# A minibinder against a Bacteroidota cytidine deaminase

Target, cytidine deaminase: MQLAQFEELSTDDQELVNKAIEATRNSYANYSHFHVGAAIRLADGRVMIGANQENAAFPSGLCAERTAIFAAQANYPDQPITTLAIAAKNEKGLLEEPVTPCGGCRQVILEIEDRYKQPVRILLYGTKGTYVIKSVKDLMPLSFVDSNMH

Starting binder, 90 residues: MKYYIEKAKKLLEINDVDEIMDEFEKVAMDFIELAKKSDSPALKKWAEENGGEDMNAFKALKYIYKDDSDLVIKAIKYYIRYLINIFENN

Folding the sequences together gives this model.
Amino acid sequence: MQLAQFEELSTDDQELVNKAIEATRNSYANYSHFHVGAAIRLADGRVMIGANQENAAFPSGLCAERTAIFAAQANYPDQPITTLAIAAKNEKGLLEEPVTPCGGCRQVILEIEDRYKQPVRILLYGTKGTYVIKSVKDLMPLSFVDSNMH
Amino acid sequence: MKYYIEKAKKLLEINDVDEIMDEFEKVAMDFIELAKKSDSPALKKWAEENGGEDMNAFKALKYIYKDDSDLVIKAIKYYIRYLINIFENN
């Protein structure tokens, strides 16, 4: 897990983060206080967007990132997902500290990594820095330590 | 359980984005309630993590891809198949 300033990201990663940020502003309804935007890049360079508006009292059942992933899987099943960017905003603007994928989203991302036999890079945007994560496995607690490695 | 799975499968025949969204909202609520009442710990946990309104995310997708209803329909159908598979295996 690496913390990077936006200007230190590659041009492709900057573009994807910007699309996730833009998705926080493409609101279906403007009364919500919390907006999540997600953007995924496919191996052919195509980008898929997801968004969601969460009420703090009633969290959404389907997150922005899973929606983008399912849309990509349905429409472009032969294209591996290579990178995922997530941004969020509240009433004060874009969050200073990034949000992380929930357990359900982490599980879907794990299934994608297994399906395509490659990691999905994850970019968690915050105004004070972006976390660059090489694989969803870096978000999980340590497990299976020393199982069959001795 | 079979009744609701067959009801969900019928949605896969819908090719109008507004119609499939309206029908899916009803079916999604049924699956959440079935999962909450299930003896399966996996389904109960799934319902806790997915017990919110799935339709907000798909409404956002429709707004984002307003010029490509086919993309949105395919995404909804993919999720319906995902739900059917979870419930048939638990």
């Amino acid at each position: 897990m690496q913390l990077a300033q936006f200007e230190e990201l590659s041009t492709d990663d900057q573009e994807l983060v910007n699309k996730a940020i833009e998705a926080t502003r493409n609101s279906y309804a403007n009364y919500s206080h919390f907006h999540v935007g997600a953007a995924i890049r496919l191996a052919d360079g195509r980008v898929m967007i997801g968004a969601n508006q969460e009420n703090a009292a009633f969290p959404s059942g389907l997150c922005a990132e899973r929606t983008a992933i399912f849309a990509a899987q349905a429409n472009y099943p032969d294209q591996p997902i290579t990178t995922l960017a997530i941004a969020a905003k509240n009433e004060k603007g874009l969050l200073e500290e990034p949000v992380t994928p929930c357990g359900g989203c982490r599980q879907v991302i794990l299934e994608i990594e297994d399906r395509y036999k490659q990691p999905v890079r994850i970019l968690l945007y915050g105004t004070k820095g972006t976390y660059v994560i090489k694989s969803v496995k870096d978000l999980m607690p340590l497990s299976f330590v020393d199982s069959n490695m001795h | 359980m079979k009744y609701y799975i067959e009801k969900a499968k019928k949605l896969l025949e819908i090719n109008d984005v507004d119609e499939i969204m309206d029908e899916f909202e009803k079916v999604a609520m049924d699956f959440i309630e079935l999962a909450k009442k299930s003896d399966s710990p996996a389904l109960k946990k799934w319902a806790e993590e997915n017990g919110g309104e799935d339709m907000n995310a798909f409404k956002a997708l429709k707004y984002i891809y307003k010029d490509d209803s086919d993309l949105v329909i395919k995404a909804i159908k993919y999720y319906i198949r995902y739900l059917i598979n979870i419930f048939e295996n638990n």

The binder's third and fourth helices covered a site spanning a target helix (R66 to N75), a neighboring strand (M48 to N52) and the region around target N26 and Y28. Nothing was tested at the bench: all structures and effects on binding are model predictions. Each mutant was built from, and compared with, the running best. Substituted positions always belong to the binder.

## 1. Positions 54 and 75

The first mutant changed D to L at position 54, which hydrogen-bonded to the backbone of target L62, and A to I at position 75, which rested against target A71. The pair was expected to reduce affinity sharply and was dropped. No reliable pose emerged. Leucine cannot make that bond, and isoleucine may have crowded a close helix contact.

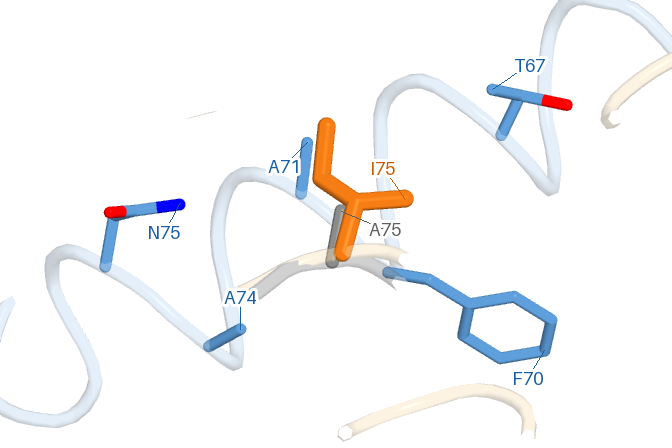
A to I at position 75, overlaid on the earlier pose near target F70, A71 and A74, with the old side chain gray, the new one orange and target residues blue. These views use one predicted model apiece and draw its polar contacts as dashes; only those that persist from model to model count as bonds in the text.

## 2. Positions 29 and 53

M to E at position 29, which had no stable target contact, accompanied E to S at position 53, which grazed target S60 and G61. This mutant was expected to enhance affinity and became the running best. Binder E29 stayed clear of the target, while S53 brushed target N52, E54, S60 and C63. Removing an acid near target E54 may have helped, though neither substitution was tried alone.

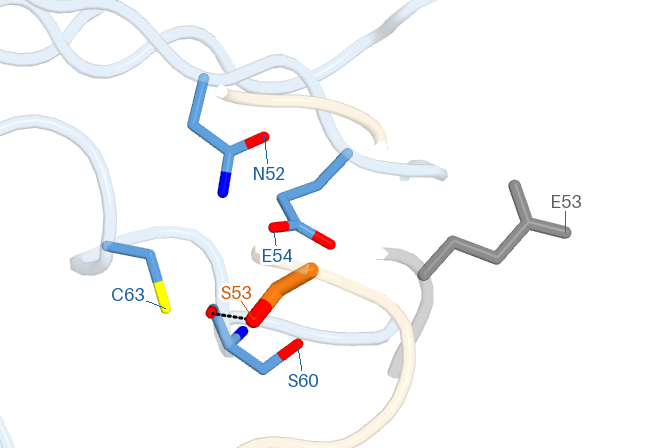
E to S at position 53, beside target N52, E54, S60 and C63.

## 3. Positions 57, 60 and 71

The substitutions were A to N at position 57, A to L at position 60 and L to D at position 71. The old residues touched target N52, C63 and T67; A51; and M48 and N75, respectively. A large loss of affinity was predicted, and no dependable pose was found. Both alanine sites may lack room, and aspartate suits a methionine neighbor poorly.

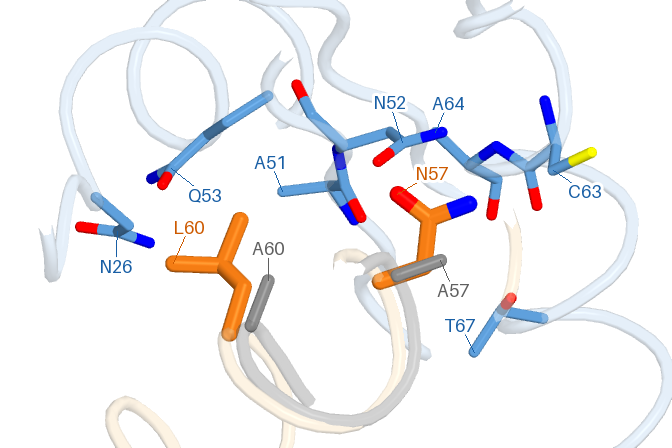
A to N at position 57 and A to L at position 60, overlaid on the earlier pose near target A51, N52 and T67.

## 4. Positions 57 and 71

A to L at position 57, whose backbone bonded to target N52, came with L to F at position 71, beside target M48 and N75. Affinity was expected to fall steeply. Binder F71 additionally reached target A71 and Y76, but L57 left target N52 for T67 and F70. The binder shifted and its D54 lost a salt bridge to target R66, suggesting that added bulk displaced the helices.

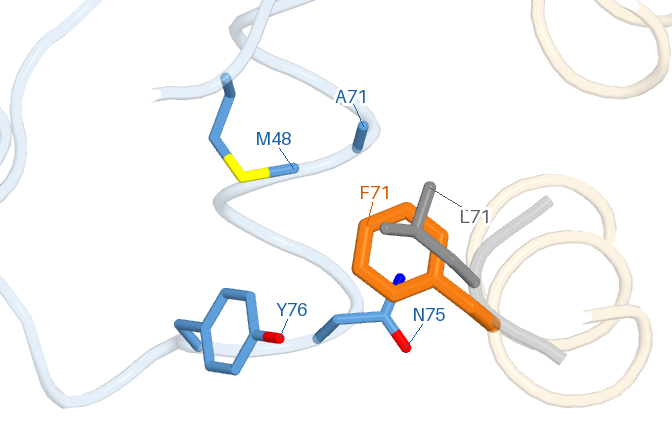
L to F at position 71, among target M48, A71, N75 and Y76.

## 5. Positions 55 and 75

This mutant changed M to A at position 55, without a lasting target contact, and A to V at position 75, against target A71. It was expected to reduce affinity greatly. Valine also touched target F70, but binder A57 left target C63 and T67, and the D54 salt bridge broke. Even slight growth at position 75 may disturb the fit.

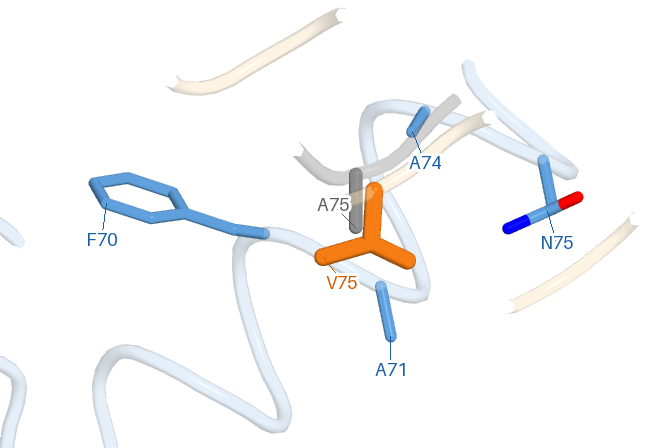
A to V at position 75, near target F70, A71, A74 and N75.

## 6. Positions 53, 71 and 74

S to K at position 53, lightly touching target N52, joined L to Q at position 71 and K to E at position 74, both against target N75. Predicted affinity dropped heavily, with no trustworthy pose. Losing leucine's nonpolar contact with target M48 is one possible cause.

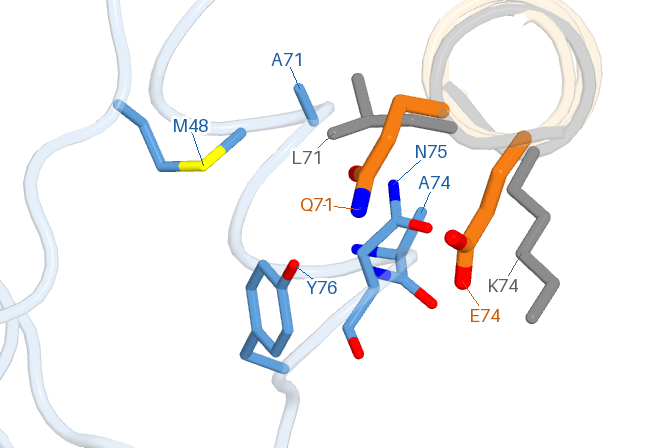
L to Q at position 71 and K to E at position 74, overlaid on the earlier pose near target M48 and N75.

## 7. Positions 57, 64 and 78

A to Q at position 57, beside target N52, was combined with I to W at position 64, against target N26, I49 and G50, and Y to M at position 78. That tyrosine lay across target F70, Q73 and A74 and hydrogen-bonded to R115. The combination was expected to reduce affinity severely. The complex could not be modelled confidently, perhaps because the first two substitutions overfilled the interface.

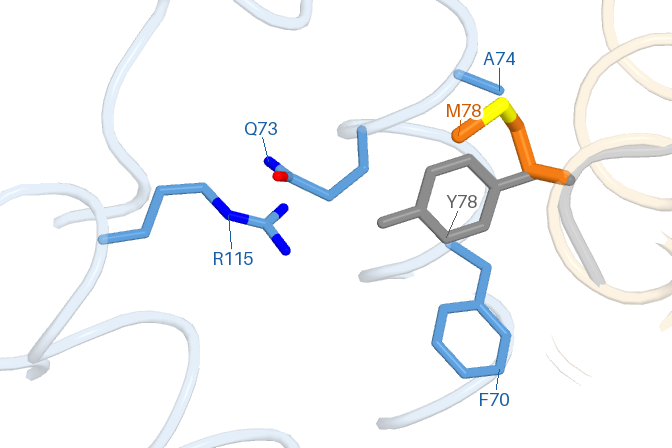
Y to M at position 78, overlaid on the earlier pose near target F70, Q73, A74 and R115.

## 8. Positions 50, 59 and 78

Here the changes were N to D at position 50, hydrogen-bonded to target R66; K to F at position 59, against target Y28; and Y to T at position 78, bonded to target R115. Lower affinity was expected. Binder D50 formed a salt bridge with R66, but the pose moved, F59 turned to target N55 and F58, and T78 kept only target A74. Those lost contacts may have outweighed the charge pair.

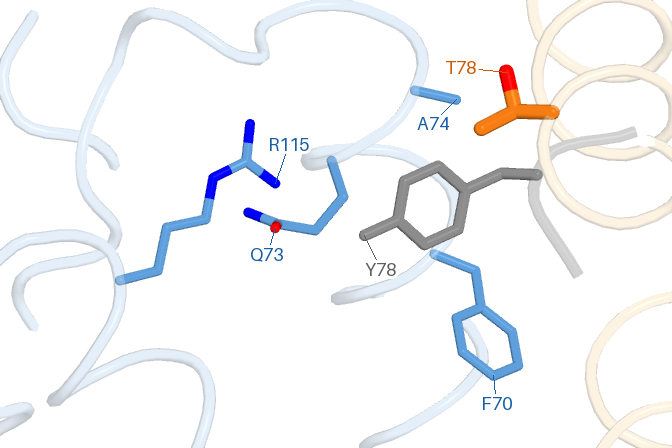
Y to T at position 78, with target F70, Q73, A74 and R115.

## 9. Positions 53 and 71

S to L at position 53, at the edge of target N52, was paired with L to M at position 71, on target M48 and N75. Together they were expected to reduce affinity substantially. Methionine kept both contacts and added target Y76, while leucine only grazed target L62. Binder D54 lost its salt bridge, possibly disturbed by its larger neighbor.

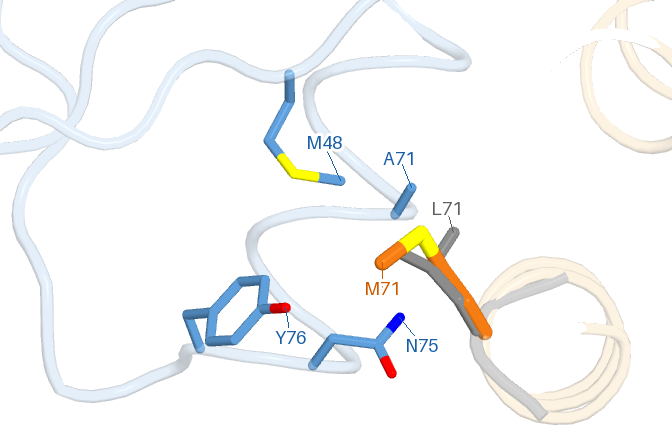
L to M at position 71, among target M48, A71, N75 and Y76.

## 10. Positions 61, 64 and 78

This mutant carried L to V at position 61, against target T67 and A71; I to L at position 64, against target N26, I49 and G50; and Y to F at position 78, bonded to target R115. Expected affinity was far lower. The pose shifted: V61 lost target A71, L64 lost I49, and F78 lost F70 and R115. Shape apparently mattered as well as hydrophobicity.

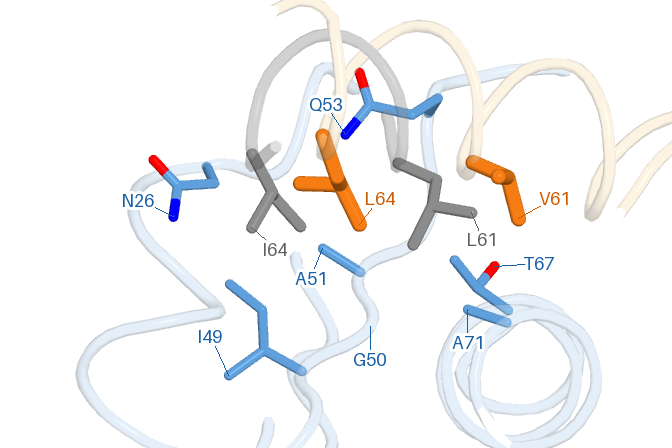
I to L at position 64 and L to V at position 61, near target I49, G50, T67 and A71.

## 11. Positions 61 and 82

L to D at position 61, which met target T67 and A71, came with Y to F at position 82, on target F70. A major reduction in affinity was predicted, and no credible pose remained. Burying a charge in place of leucine seems the likelier cause.

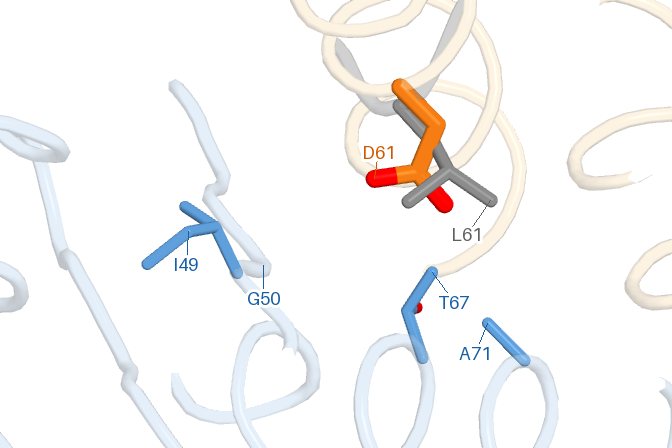
L to D at position 61, overlaid on the earlier pose near target I49, G50, T67 and A71.

## 12. Positions 58 and 78

F to T at position 58, against target T67, accompanied Y to F at position 78, bonded to target R115. These were expected to reduce affinity considerably. In a shifted pose, T58 met target F70, while F78 retained only target Q73 and A74. Losing both a ring and the tyrosine hydroxyl probably loosened the hold on this helix.

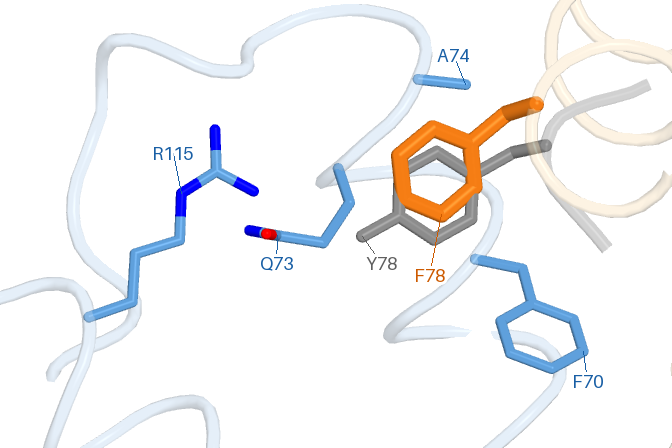
Y to F at position 78, with target F70, Q73, A74 and R115.

## 13. Positions 63, 71 and 78

The substitutions were Y to E at position 63, on target N26; L to V at position 71, on target M48 and N75; and Y to W at position 78, bonded to target R115. Modelled affinity fell a long way. Binder E63 moved to target Y28, V71 no longer reached M48, and W78 kept its packing without the R115 bond. The D54 salt bridge also disappeared, so several losses may have added up.

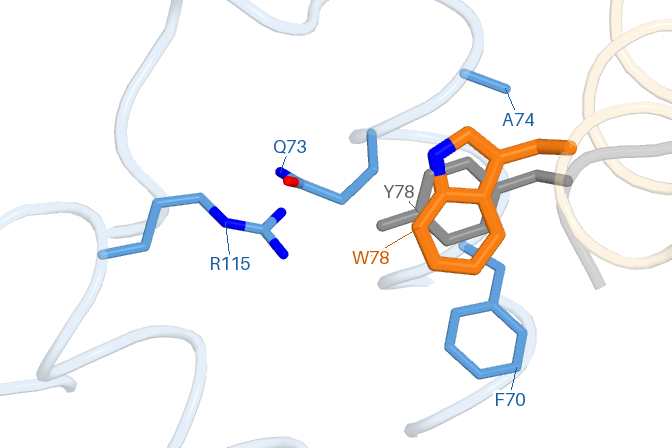
Y to W at position 78, with target F70, Q73, A74 and R115.

## 14. Positions 50, 65 and 78

N to E at position 50, Y to F at position 65 and Y to F at position 78 altered residues hydrogen-bonded to target R66, the I49 backbone and R115, respectively. The mutant was expected to reduce affinity. Binder E50 gained a salt bridge to R66, F65 moved to target M48, and F78 kept its packing. Both hydroxyl bonds were gone, which plausibly cost more than the bridge supplied.

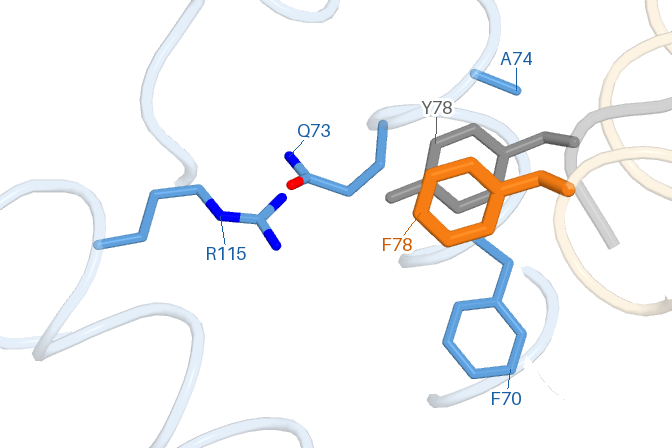
Y to F at position 78, beside target F70, Q73, A74 and R115.

## 15. Positions 63 and 78

Y to R at position 63, against target N26, joined Y to W at position 78, bonded to target R115. A steep decline in affinity was expected. Arginine hydrogen-bonded to target Q53 and the N26 backbone, but the R115 bond vanished and binder A57 left target N52. The new polar contacts apparently could not compensate.

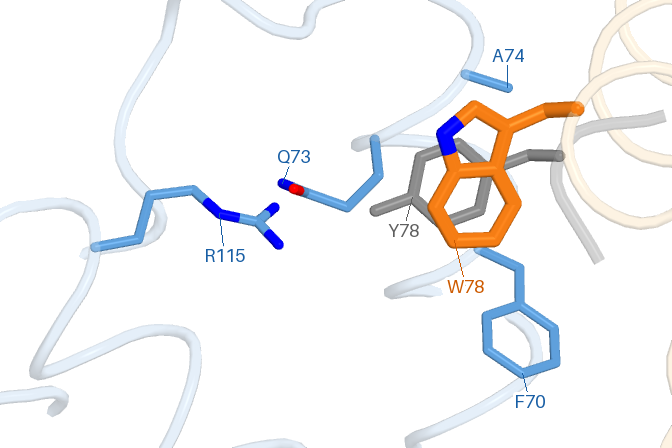
Y to W at position 78, beside target F70, Q73, A74 and R115.

## 16. Positions 56, 60 and 78

N to K at position 56, hydrogen-bonded to target Y28 and Q53, came with A to S at position 60, on target A51, and Y to F at position 78, bonded to target R115. The set was expected to reduce affinity. Serine added a bond to the target Y28 backbone, but lysine merely skimmed the target and phenylalanine could not bond to R115. The net loss of hydrogen bonding may explain the result.

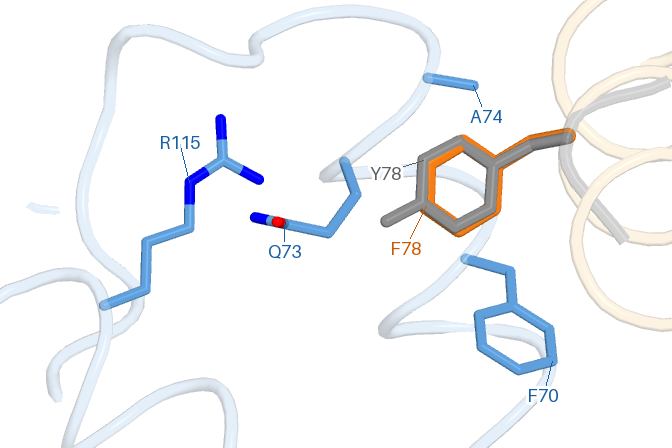
Y to F at position 78, near target F70, Q73, A74 and R115.

## 17. Positions 75 and 79

A to L at position 75, facing target A71, was paired with Y to W at position 79, on target F70. Predicted affinity was much weaker, and the binder found no well-defined pose. As with isoleucine and valine, crowding at position 75 is plausible, though tryptophan may have contributed.

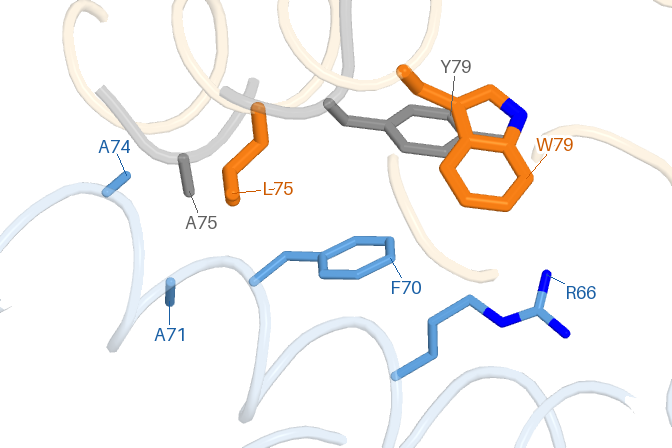
A to L at position 75 and Y to W at position 79, overlaid on the earlier pose near target R66, F70, A71 and A74.

## 18. Positions 28, 50 and 74

This mutant changed A to M at position 28, without a stable target contact; N to D at position 50, hydrogen-bonded to target R66; and K to N at position 74, against target N75. It was expected to enhance affinity, and all three substitutions entered the running best. Binder D50 formed a salt bridge with R66, N74 hydrogen-bonded to N75, and S53 gained a bond to target N52, while M28 stayed off the target. Unlike in mutant 8, the bridge came with binder Y78 intact. Better polar pairing probably helped, although no substitution was isolated.

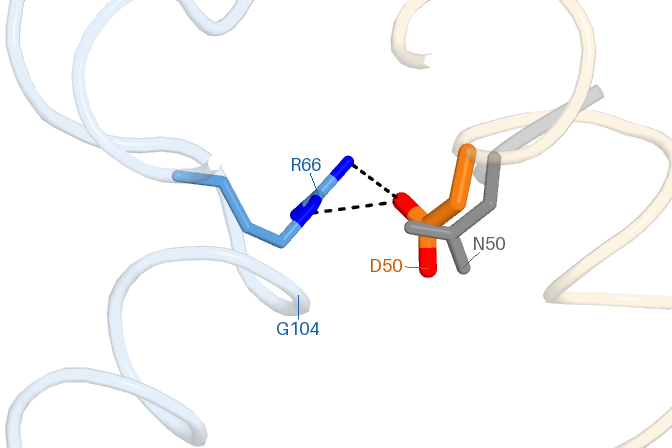
N to D at position 50, with target R66 and G104.

## 19. Positions 60, 63 and 74

A to S at position 60, on target A51, joined Y to K at position 63, on target N26 and Y28, and N to K at position 74, bonded to target N75. These were expected to reduce affinity markedly. Binder S60 and K63 bonded to the backbones of target Y28 and S27, respectively, but the aromatic packing and the side-chain bond to N75 were lost. Those contacts may have been worth more than their replacements.

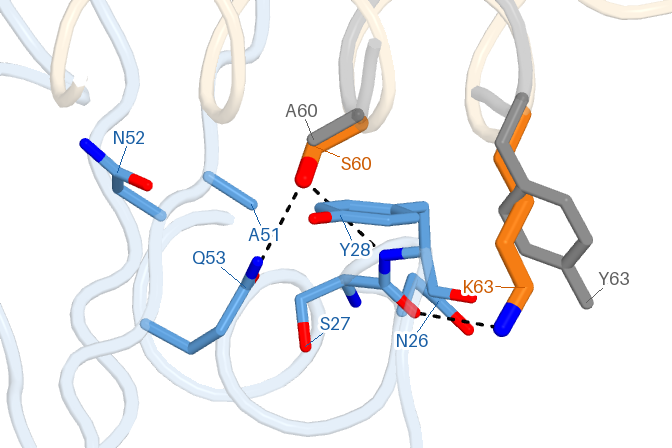
A to S at position 60 and Y to K at position 63, near target N26, S27, Y28 and A51.

## The final design

Mutant 18 was the best overall, with a confidently modelled interface and far higher expected affinity than the start. It carried A to M at position 28, M to E at position 29, N to D at position 50, E to S at position 53 and K to N at position 74.

Final binder: MKYYIEKAKKLLEINDVDEIMDEFEKVMEDFIELAKKSDSPALKKWAEEDGGSDMNAFKALKYIYKDDSDLVINAIKYYIRYLINIFENN

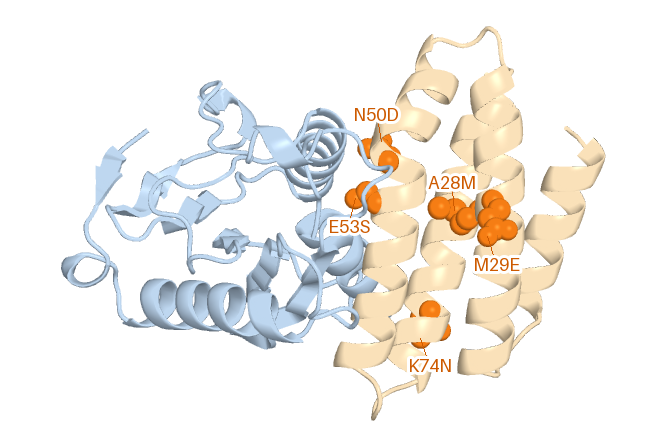
The whole final complex, with the target pale blue, the binder pale orange and side chains that differ from the start as orange spheres.

## What this target wants

Because substitutions always came in groups, these preferences are inferences. The predictions favor acids at binder positions 50 and 54 to pair with target R66, serine at 53 beside target N52, and asparagine at 74 for target N75.

They also favor keeping alanine at binder positions 57, 60 and 75, leucine at 61 and 71, isoleucine at 64, and aromatic rings at 58, 63, 79 and 82. Tyrosine suited positions 65 and 78, bonding to the target's I49 backbone and R115; every mutant that replaced either had lower predicted affinity.

The predictions argue against enlarging those alanines, putting charges in the leucine sites, or giving up the tyrosines for new contacts elsewhere.